Side chains at the interface of a minibinder and a Rhizobium DUF982 protein

A methionine, long, flexible and nonpolar, stood at the end of a helix in the binding site of the target, a DUF982 domain-containing protein from Rhizobium. The site also held several leucines, some charged side chains and the target's N-terminus. The starting design, a 93-residue minibinder, met this surface with its first two helices.

Target sequence: MDMKIWKLSVTLEVPARGEYRVVWSALEALDCLMSNWRGDGGVLHRQALNACLAVLDNGRPTDFARDAFIAAADESHIAIRPPRSA

Starting binder sequence: SLEEARNIQTLARVLVRINEMGDEELEEILGSYPSLLKKFKGFIASKKSPKYKEAARHLKKAAKDISNREAVAKFLRIAQEITREKFREELAQ

The two are predicted to dock like this:
Amino acid sequence: MDMKIWKLSVTLEVPARGEYRVVWSALEALDCLMSNWRGDGGVLHRQALNACLAVLDNGRPTDFARDAFIAAADESHIAIRPPRSA
Amino acid sequence: SLEEARNIQTLARVLVRINEMGDEELEEILGSYPSLLKKFKGFIASKKSPKYKEAARHLKKAAKDISNREAVAKFLRIAQEITREKFREELAQ
């Protein structure tokens, strides 16, 4: 499994309003998508799940999951703050 | 490393959620990733052993309260052992 962290994080408003989590990897993104996701689980949520699994199965570069994760957050109207550098 | 420890904690939380899934949901989400499904099913199948019953208690504590340093440390040791055995078997094949 590819557990490598991203160069830039994703900071998003989960699990609740006013609470923010800094996400650094496809594995951490998968955790967010499977638990306490503040949304209805739309198309982009499903695509982000698949992207994270594909990265963990060594089928895609880790930034593929990061891009899909951001798109899922946008779909669910979950706020994203500026990233941090690793 | 800190990165390795963070990954193990996150994996523990994912495993708790996967353990809560029924067979239908598990196949729906992981069915297209047979290598991952085998690794996760191997972990879940081992839960009937006495060693896993102890690990499962610490896994649930660690997943619910990441600030519980004792439970996190115990889970990390057991998770490393389980992960190394299961993932090493997969990678060696």

That methionine was the target's Met34, and binder helix 1 lay along it and the target's Leu27, Glu28 and Asp31. Binder helix 2 faced the target stretch from Arg46 to Asp57. All structures and effects described here came from computation, and none from experiment. Each variant was made from the best design so far, called the incumbent, and compared with it.

1. When the binder was changed by R13F and V14T together, it was predicted to bind the target far less strongly. In binder helix 1, Arg13 had formed a salt bridge with the target's Asp31, although it sat near the like charge of target Arg21. Binder Val14 had also rested against Asp31. The variant could not be placed reliably on the target, so its contacts were unknown. Phenylalanine removed a charge and threonine put a hydroxyl where a methyl had been, and either could have caused the loss. The starting design remained the incumbent.

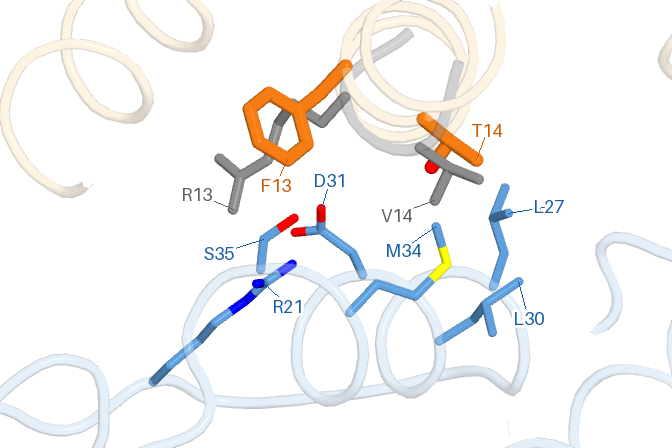
R13F and V14T near target Arg21, Leu27, Asp31 and Met34, with old side chains in gray, new ones in orange and target residues in blue. In every panel, a dashed line is a polar contact in that particular model; the description keeps to bonds found in a majority of the models.

2. Introducing R6E was predicted to lower binding. Arg6, in binder helix 1, had formed a salt bridge with target Glu28, lain against target Trp24 and hydrogen-bonded to the backbone of target Val22. Glutamate kept no stable contact, probably because an acid could neither pair with Glu28 nor donate that hydrogen bond. The change was dropped.

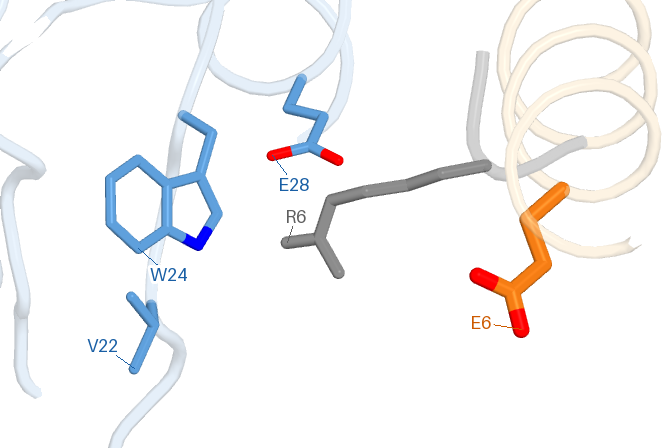
R6E beside target Val22, Trp24 and Glu28.

3. Once V14I was introduced, the design became a tighter binder in the prediction. The binder's Val14 had touched only target Asp31, whereas Ile14 also reached target Leu27, Leu30 and Met34. Binder Asn7 gained a contact with Leu27 as well. Isoleucine kept valine's branched shape and added one carbon, apparently enough to reach into a nonpolar patch. This variant became the incumbent.

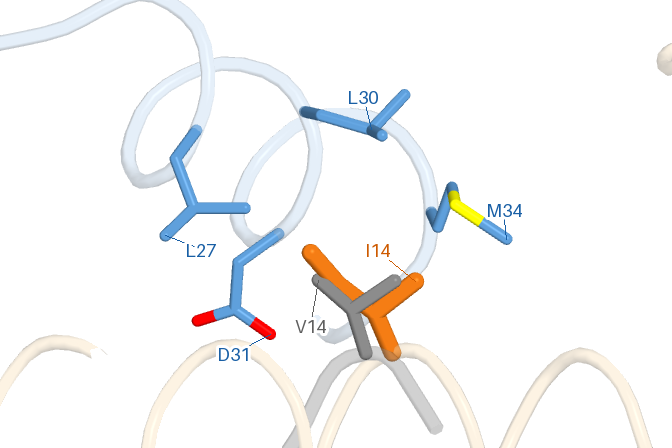
V14I among target Leu27, Leu30, Asp31 and Met34.

4. With the change L36G, the binder was expected to bind far less strongly. Leu36, in binder helix 2, had nestled against the target's Met1, Leu53, Leu56 and Asp57, and no dependable model of the complex emerged with glycine there. Removing the side chain probably left a largely nonpolar surface uncovered, and glycine's flexibility may also have loosened the helix. Leucine was kept.

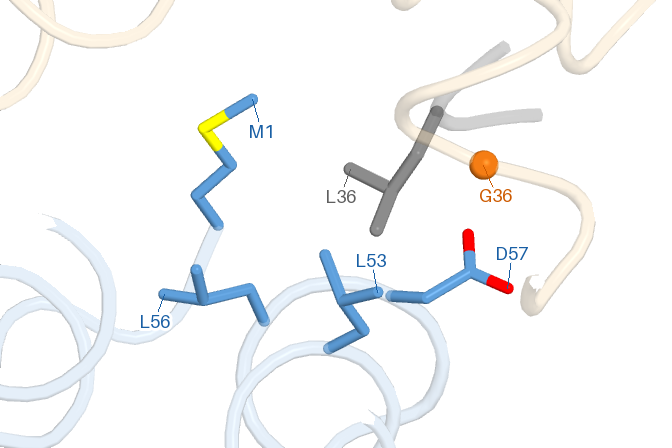
L36G facing target Met1, Leu53, Leu56 and Asp57.

5. Introducing R17E lowered predicted binding sharply. Arg17, in binder helix 1, had lain along target Met34 and hydrogen-bonded to its backbone. Glutamate lost both interactions and touched target Ser35 instead. Arginine seemed to suit this spot because it combined a long hydrocarbon stem with a tip that could donate hydrogen bonds, which the shorter acid could not imitate. The incumbent stood.

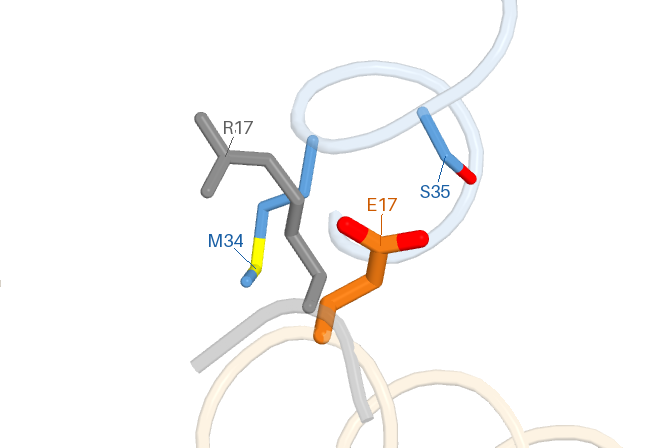
R17E next to target Met34 and Ser35.

6. Once E28D and F43E were introduced, both in helix 2, the design was modelled as a tighter binder. The binder's Glu28 had formed a salt bridge with target Arg46. Asp28 kept that bridge, settled against the arginine and added a hydrogen bond to it from its own backbone. Binder Phe43 had made no lasting contact, and Glu43 only grazed target Met1. The binder also shifted on the target: its Asn7 gained a hydrogen bond to the backbone of Met1, and its Glu4 came up against the like-charged target Asp2. Meanwhile binder Arg6 lost its salt bridge to the target's Glu28, binder Thr10 left that same glutamate, and binder Arg13 no longer rested on target Asp31. The shorter acid may have drawn helix 2 closer, but neither change was tested alone. Both joined V14I in the new incumbent.

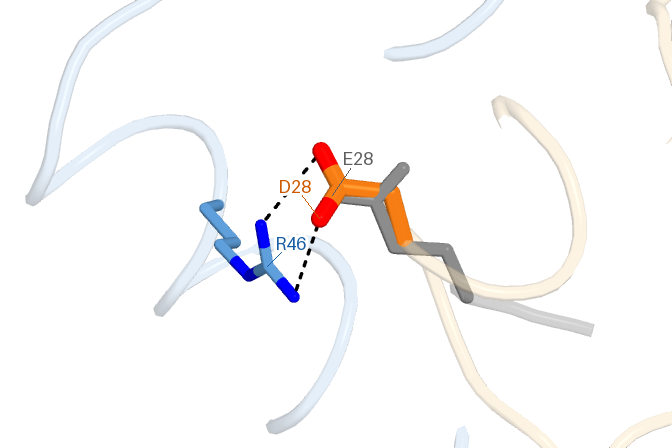
The binder's E28D change beside target Arg46.

7. When the binder was changed by I14Q and I29D, it was predicted to bind much less strongly. Its Ile14 had covered target Leu27, Leu30, Asp31 and Met34, while its Ile29, in helix 2, had brushed target Leu49, Asn50 and Leu53. The variant had no trustworthy bound arrangement. Both changes put polar groups opposite leucines, where they would probably lose water without finding partners, though their separate costs were unknown. Neither was retained.

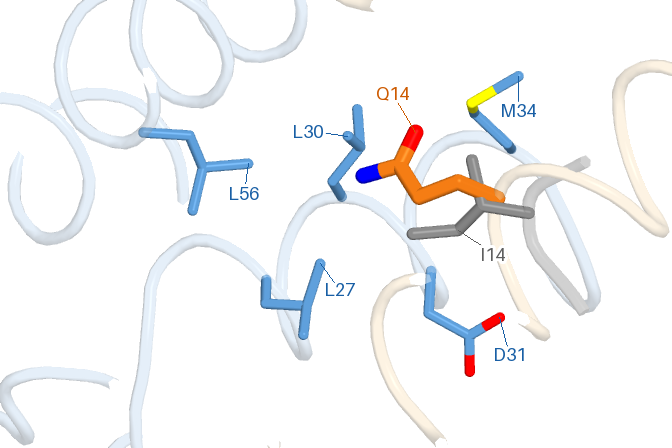
I14Q, with the variant laid onto the earlier design's pose, near target Leu27, Leu30, Asp31, Met34 and Leu56.

8. Introducing Y33M was predicted to raise binding. In the starting design, Tyr33 of binder helix 2 had touched target Leu53, Ala54 and Asp57 and hydrogen-bonded to the backbone of target Asn50, but in the incumbent it no longer held a consistent contact. Methionine made only light contact with Leu53. A flexible chain may have fitted the shifted interface better than a rigid ring, although so small a contact did not fully explain the gain. Y33M was carried forward into the incumbent.

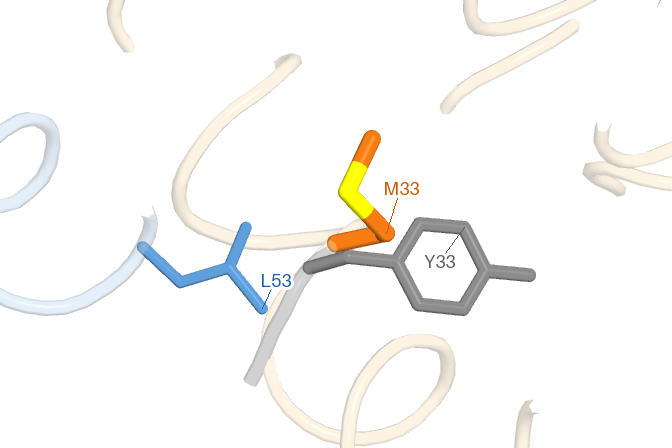
Y33M near target Leu53.

9. Once T10S was introduced, the design became a far weaker binder by computation. Thr10, in binder helix 1, had sat against target Leu27 and Asp31, and serine kept only Leu27. At the target's Met1, binder Asn7 lost its hydrogen bond and binder Ile8 lost contact. Gains elsewhere, including a restored salt bridge from binder Arg6 to target Glu28, did not compensate. Threonine's extra methyl group may have helped to seat the helix. The incumbent was unchanged.

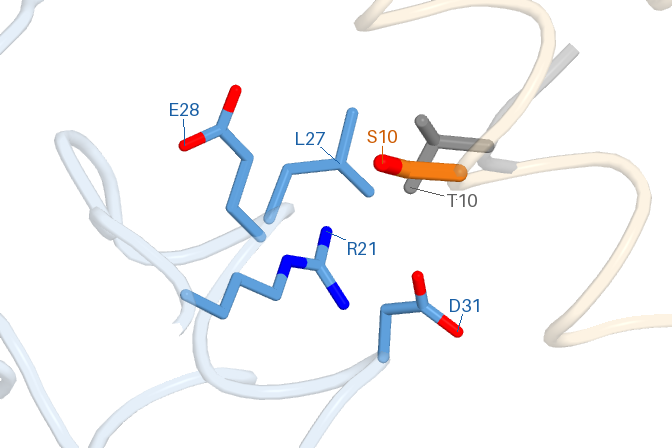
T10S amid target Arg21, Leu27, Glu28 and Asp31.

10. With the change L76K, the binder was expected to hold the target far less strongly. Position 76 lay in binder helix 4, and neither leucine nor lysine had a stable target contact there. Even so, contacts around target Met1 were rearranged: binder Glu4 stopped resting on it and binder Asn7 lost its hydrogen bond, while binder Leu36 and Lys39 moved against it. The effect was presumably indirect, perhaps because a charge disturbed the packing of the binder's own helices. The change was discarded.

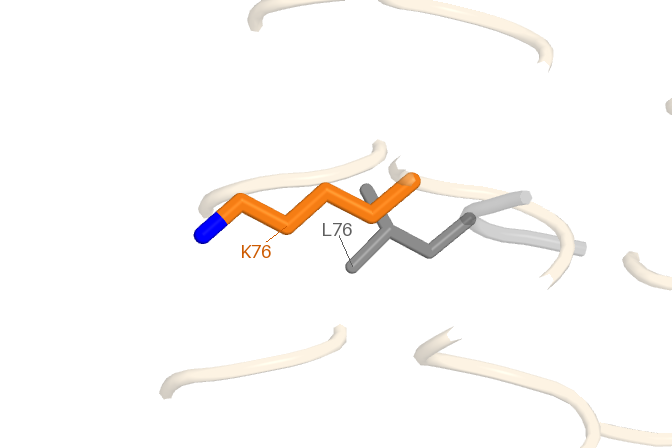
L76K in the binder, with no target residue close enough to be drawn.

11. Introducing I8Y and T10S greatly lowered predicted binding. Ile8, in binder helix 1, had leaned on target Met1, whereas the bulkier tyrosine found no regular partner. The hydrogen bond from binder Asn7 to Met1 also disappeared, although binder Ser35 gained one to target Asp57. This time binder Ser10 kept both target Leu27 and Asp31. Since T10S had been very costly alone, the tyrosine's share could not be judged. Both changes were dropped.

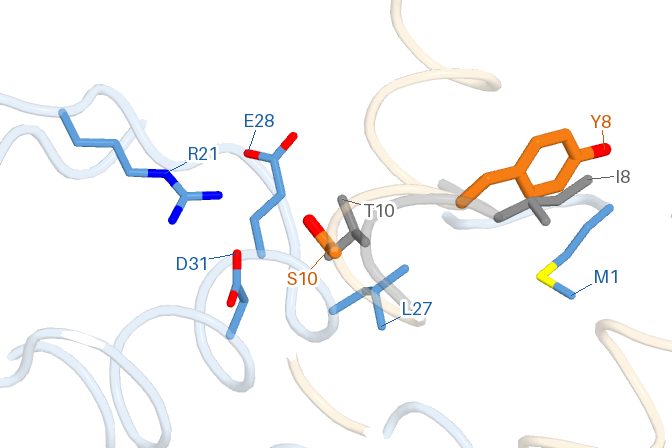
I8Y and T10S with target Met1, Arg21, Leu27, Glu28 and Asp31.

12. Once T10S and K41A were introduced, the design was predicted to be a weaker binder. Binder Ser10 kept target Leu27 but lost threonine's contact with target Asp31. Position 41, in binder helix 2, had no persistent target contact as either lysine or alanine. The decline was smaller than with T10S alone, so alanine may have offset some of the cost, but its contacts offered no reason why. The incumbent stayed in place.

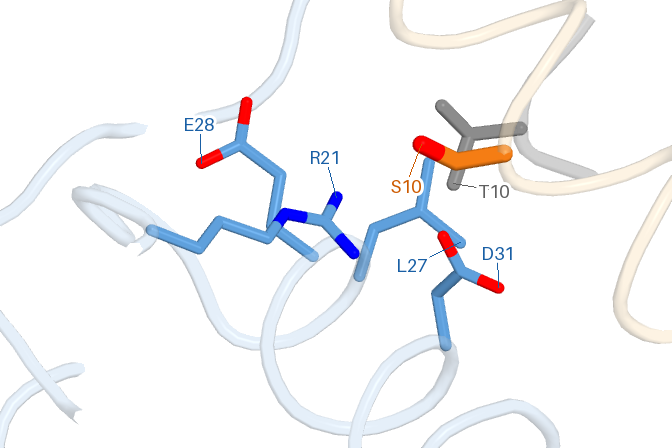
T10S opposite target Arg21, Leu27, Glu28 and Asp31.

13. When the binder was changed by I14S, it was computed to bind far less strongly. The binder's Ile14 had spanned target Leu27, Leu30, Asp31 and Met34, and with serine the complex could not be modelled with confidence. This single change isolated the position: isoleucine had improved on valine, while a small polar side chain fared far worse than isoleucine. The patch seemed to need nonpolar bulk, and Ile14 was kept.

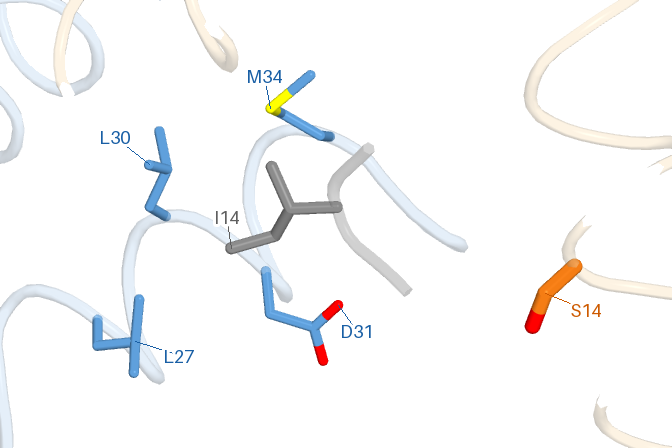
I14S, with the variant laid onto the earlier design's pose, among target Leu27, Leu30, Asp31 and Met34.

14. Introducing I18M and N68P was predicted to lower binding severely. In binder helix 1, Met18 touched target Met34 as Ile18 had, and binder position 68, in a loop, had no stable target contact before or after. Binder Glu4 and Asn7 lost interactions with target Met1, while binder Ser35 gained a hydrogen bond to target Asp57. Contacts at the changed positions did not explain the result. Methionine's flexibility or proline's constraint on the loop might have been responsible, and neither change was adopted.

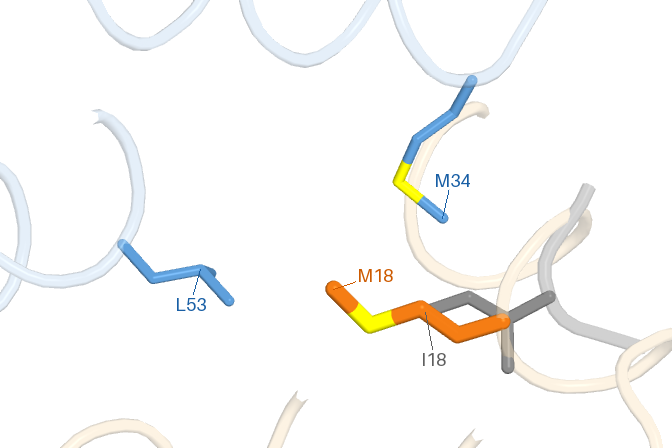
I18M near target Met34 and Leu53.

15. Once T10S and R17K were introduced, the design was modelled as a far weaker binder. Binder Ser10 retained target Leu27 and Asp31 and added a hydrogen bond to target Arg21. Binder Lys17 still lay on target Met34 but lacked arginine's hydrogen bond to its backbone. Binder Asn7 traded its bond to target Met1 for one to target Ser25, and binder Leu11 lost touch with Met1. Keeping the positive charge thus did not preserve arginine's contacts, although the cost could not be separated from that of T10S. The incumbent remained.

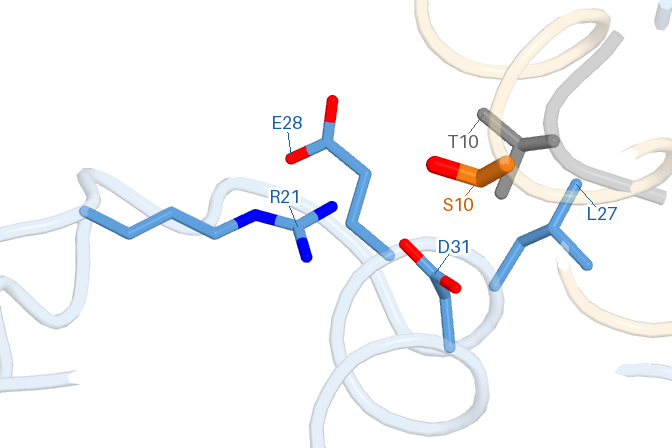
T10S alongside target Arg21, Leu27, Glu28 and Asp31.

16. With the changes I14Q and K39S, the binder was expected to bind much less strongly. Its Ile14 had filled the patch around target Leu30 and Met34, and its Lys39, in helix 2, had hydrogen-bonded to the backbone of target Leu56. No reliable placement was found for the variant. The result agreed with every other polar replacement at binder position 14, though serine's shorter reach at position 39 may have contributed. Neither change was kept.

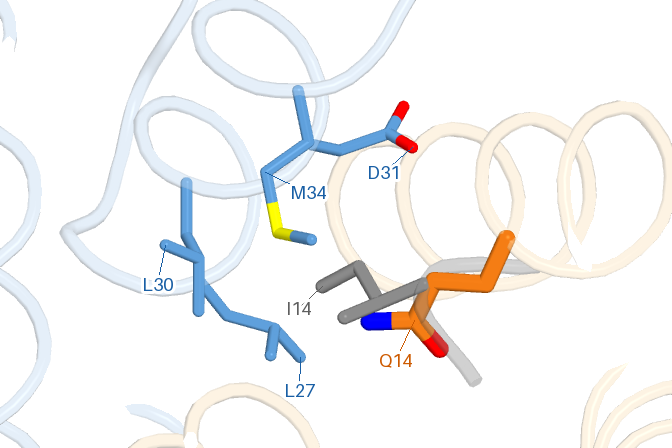
I14Q, with the variant laid onto the earlier design's pose, facing target Leu27, Leu30, Asp31 and Met34.

The best design overall was variant 8, which carried V14I, E28D, Y33M and F43E. It was predicted to bind far better than the starting design, and its interface was modelled with confidence.

Final binder sequence: SLEEARNIQTLARILVRINEMGDEELEDILGSMPSLLKKFKGEIASKKSPKYKEAARHLKKAAKDISNREAVAKFLRIAQEITREKFREELAQ

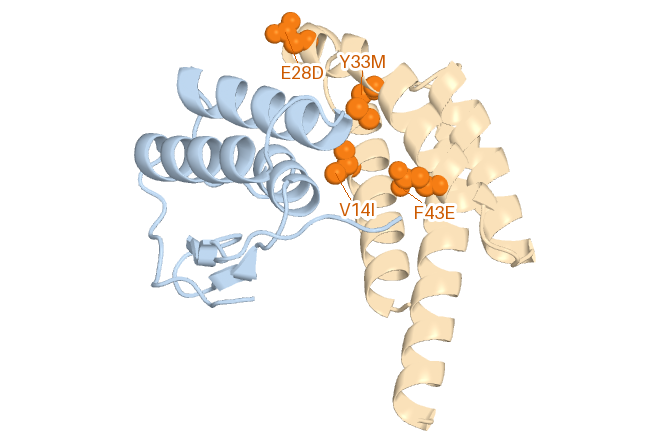
The whole final complex, with the target in pale blue, the binder in pale orange and the side chains changed by V14I, E28D, Y33M and F43E as orange spheres.

On binder helix 1, the predictions favored a branched nonpolar side chain at position 14, where isoleucine covered the target's Leu27, Leu30 and Met34. They preferred threonine to serine at position 10, against target Leu27 and Asp31, and arginine at position 17, where it could both lie along target Met34 and bond to its backbone. Binder Ile18 also contacted that methionine. The target's N-terminus was held by the binder's Glu4 and Asn7 through hydrogen bonds and by its Ile8, Leu11, Phe40 and Ile44 through nonpolar contact, though none of these was varied alone.

On binder helix 2, the favored design presented nonpolar Ile29, Met33 and Leu36 to the target's Leu49, Leu53 and Leu56, with binder Lys39 reaching the backbone of Leu56. An aspartate at binder position 28, which paired with target Arg46 when introduced, was favored in combination with F43E. The predictions argued against polar residues at binder position 14, glutamate in place of Arg6 or Arg17, glycine at position 36 and lysine at the distant position 76. Above all, they favored nonpolar side chains large enough to reach the target's leucines and methionines, flanked by hydrogen bonds to its exposed backbone.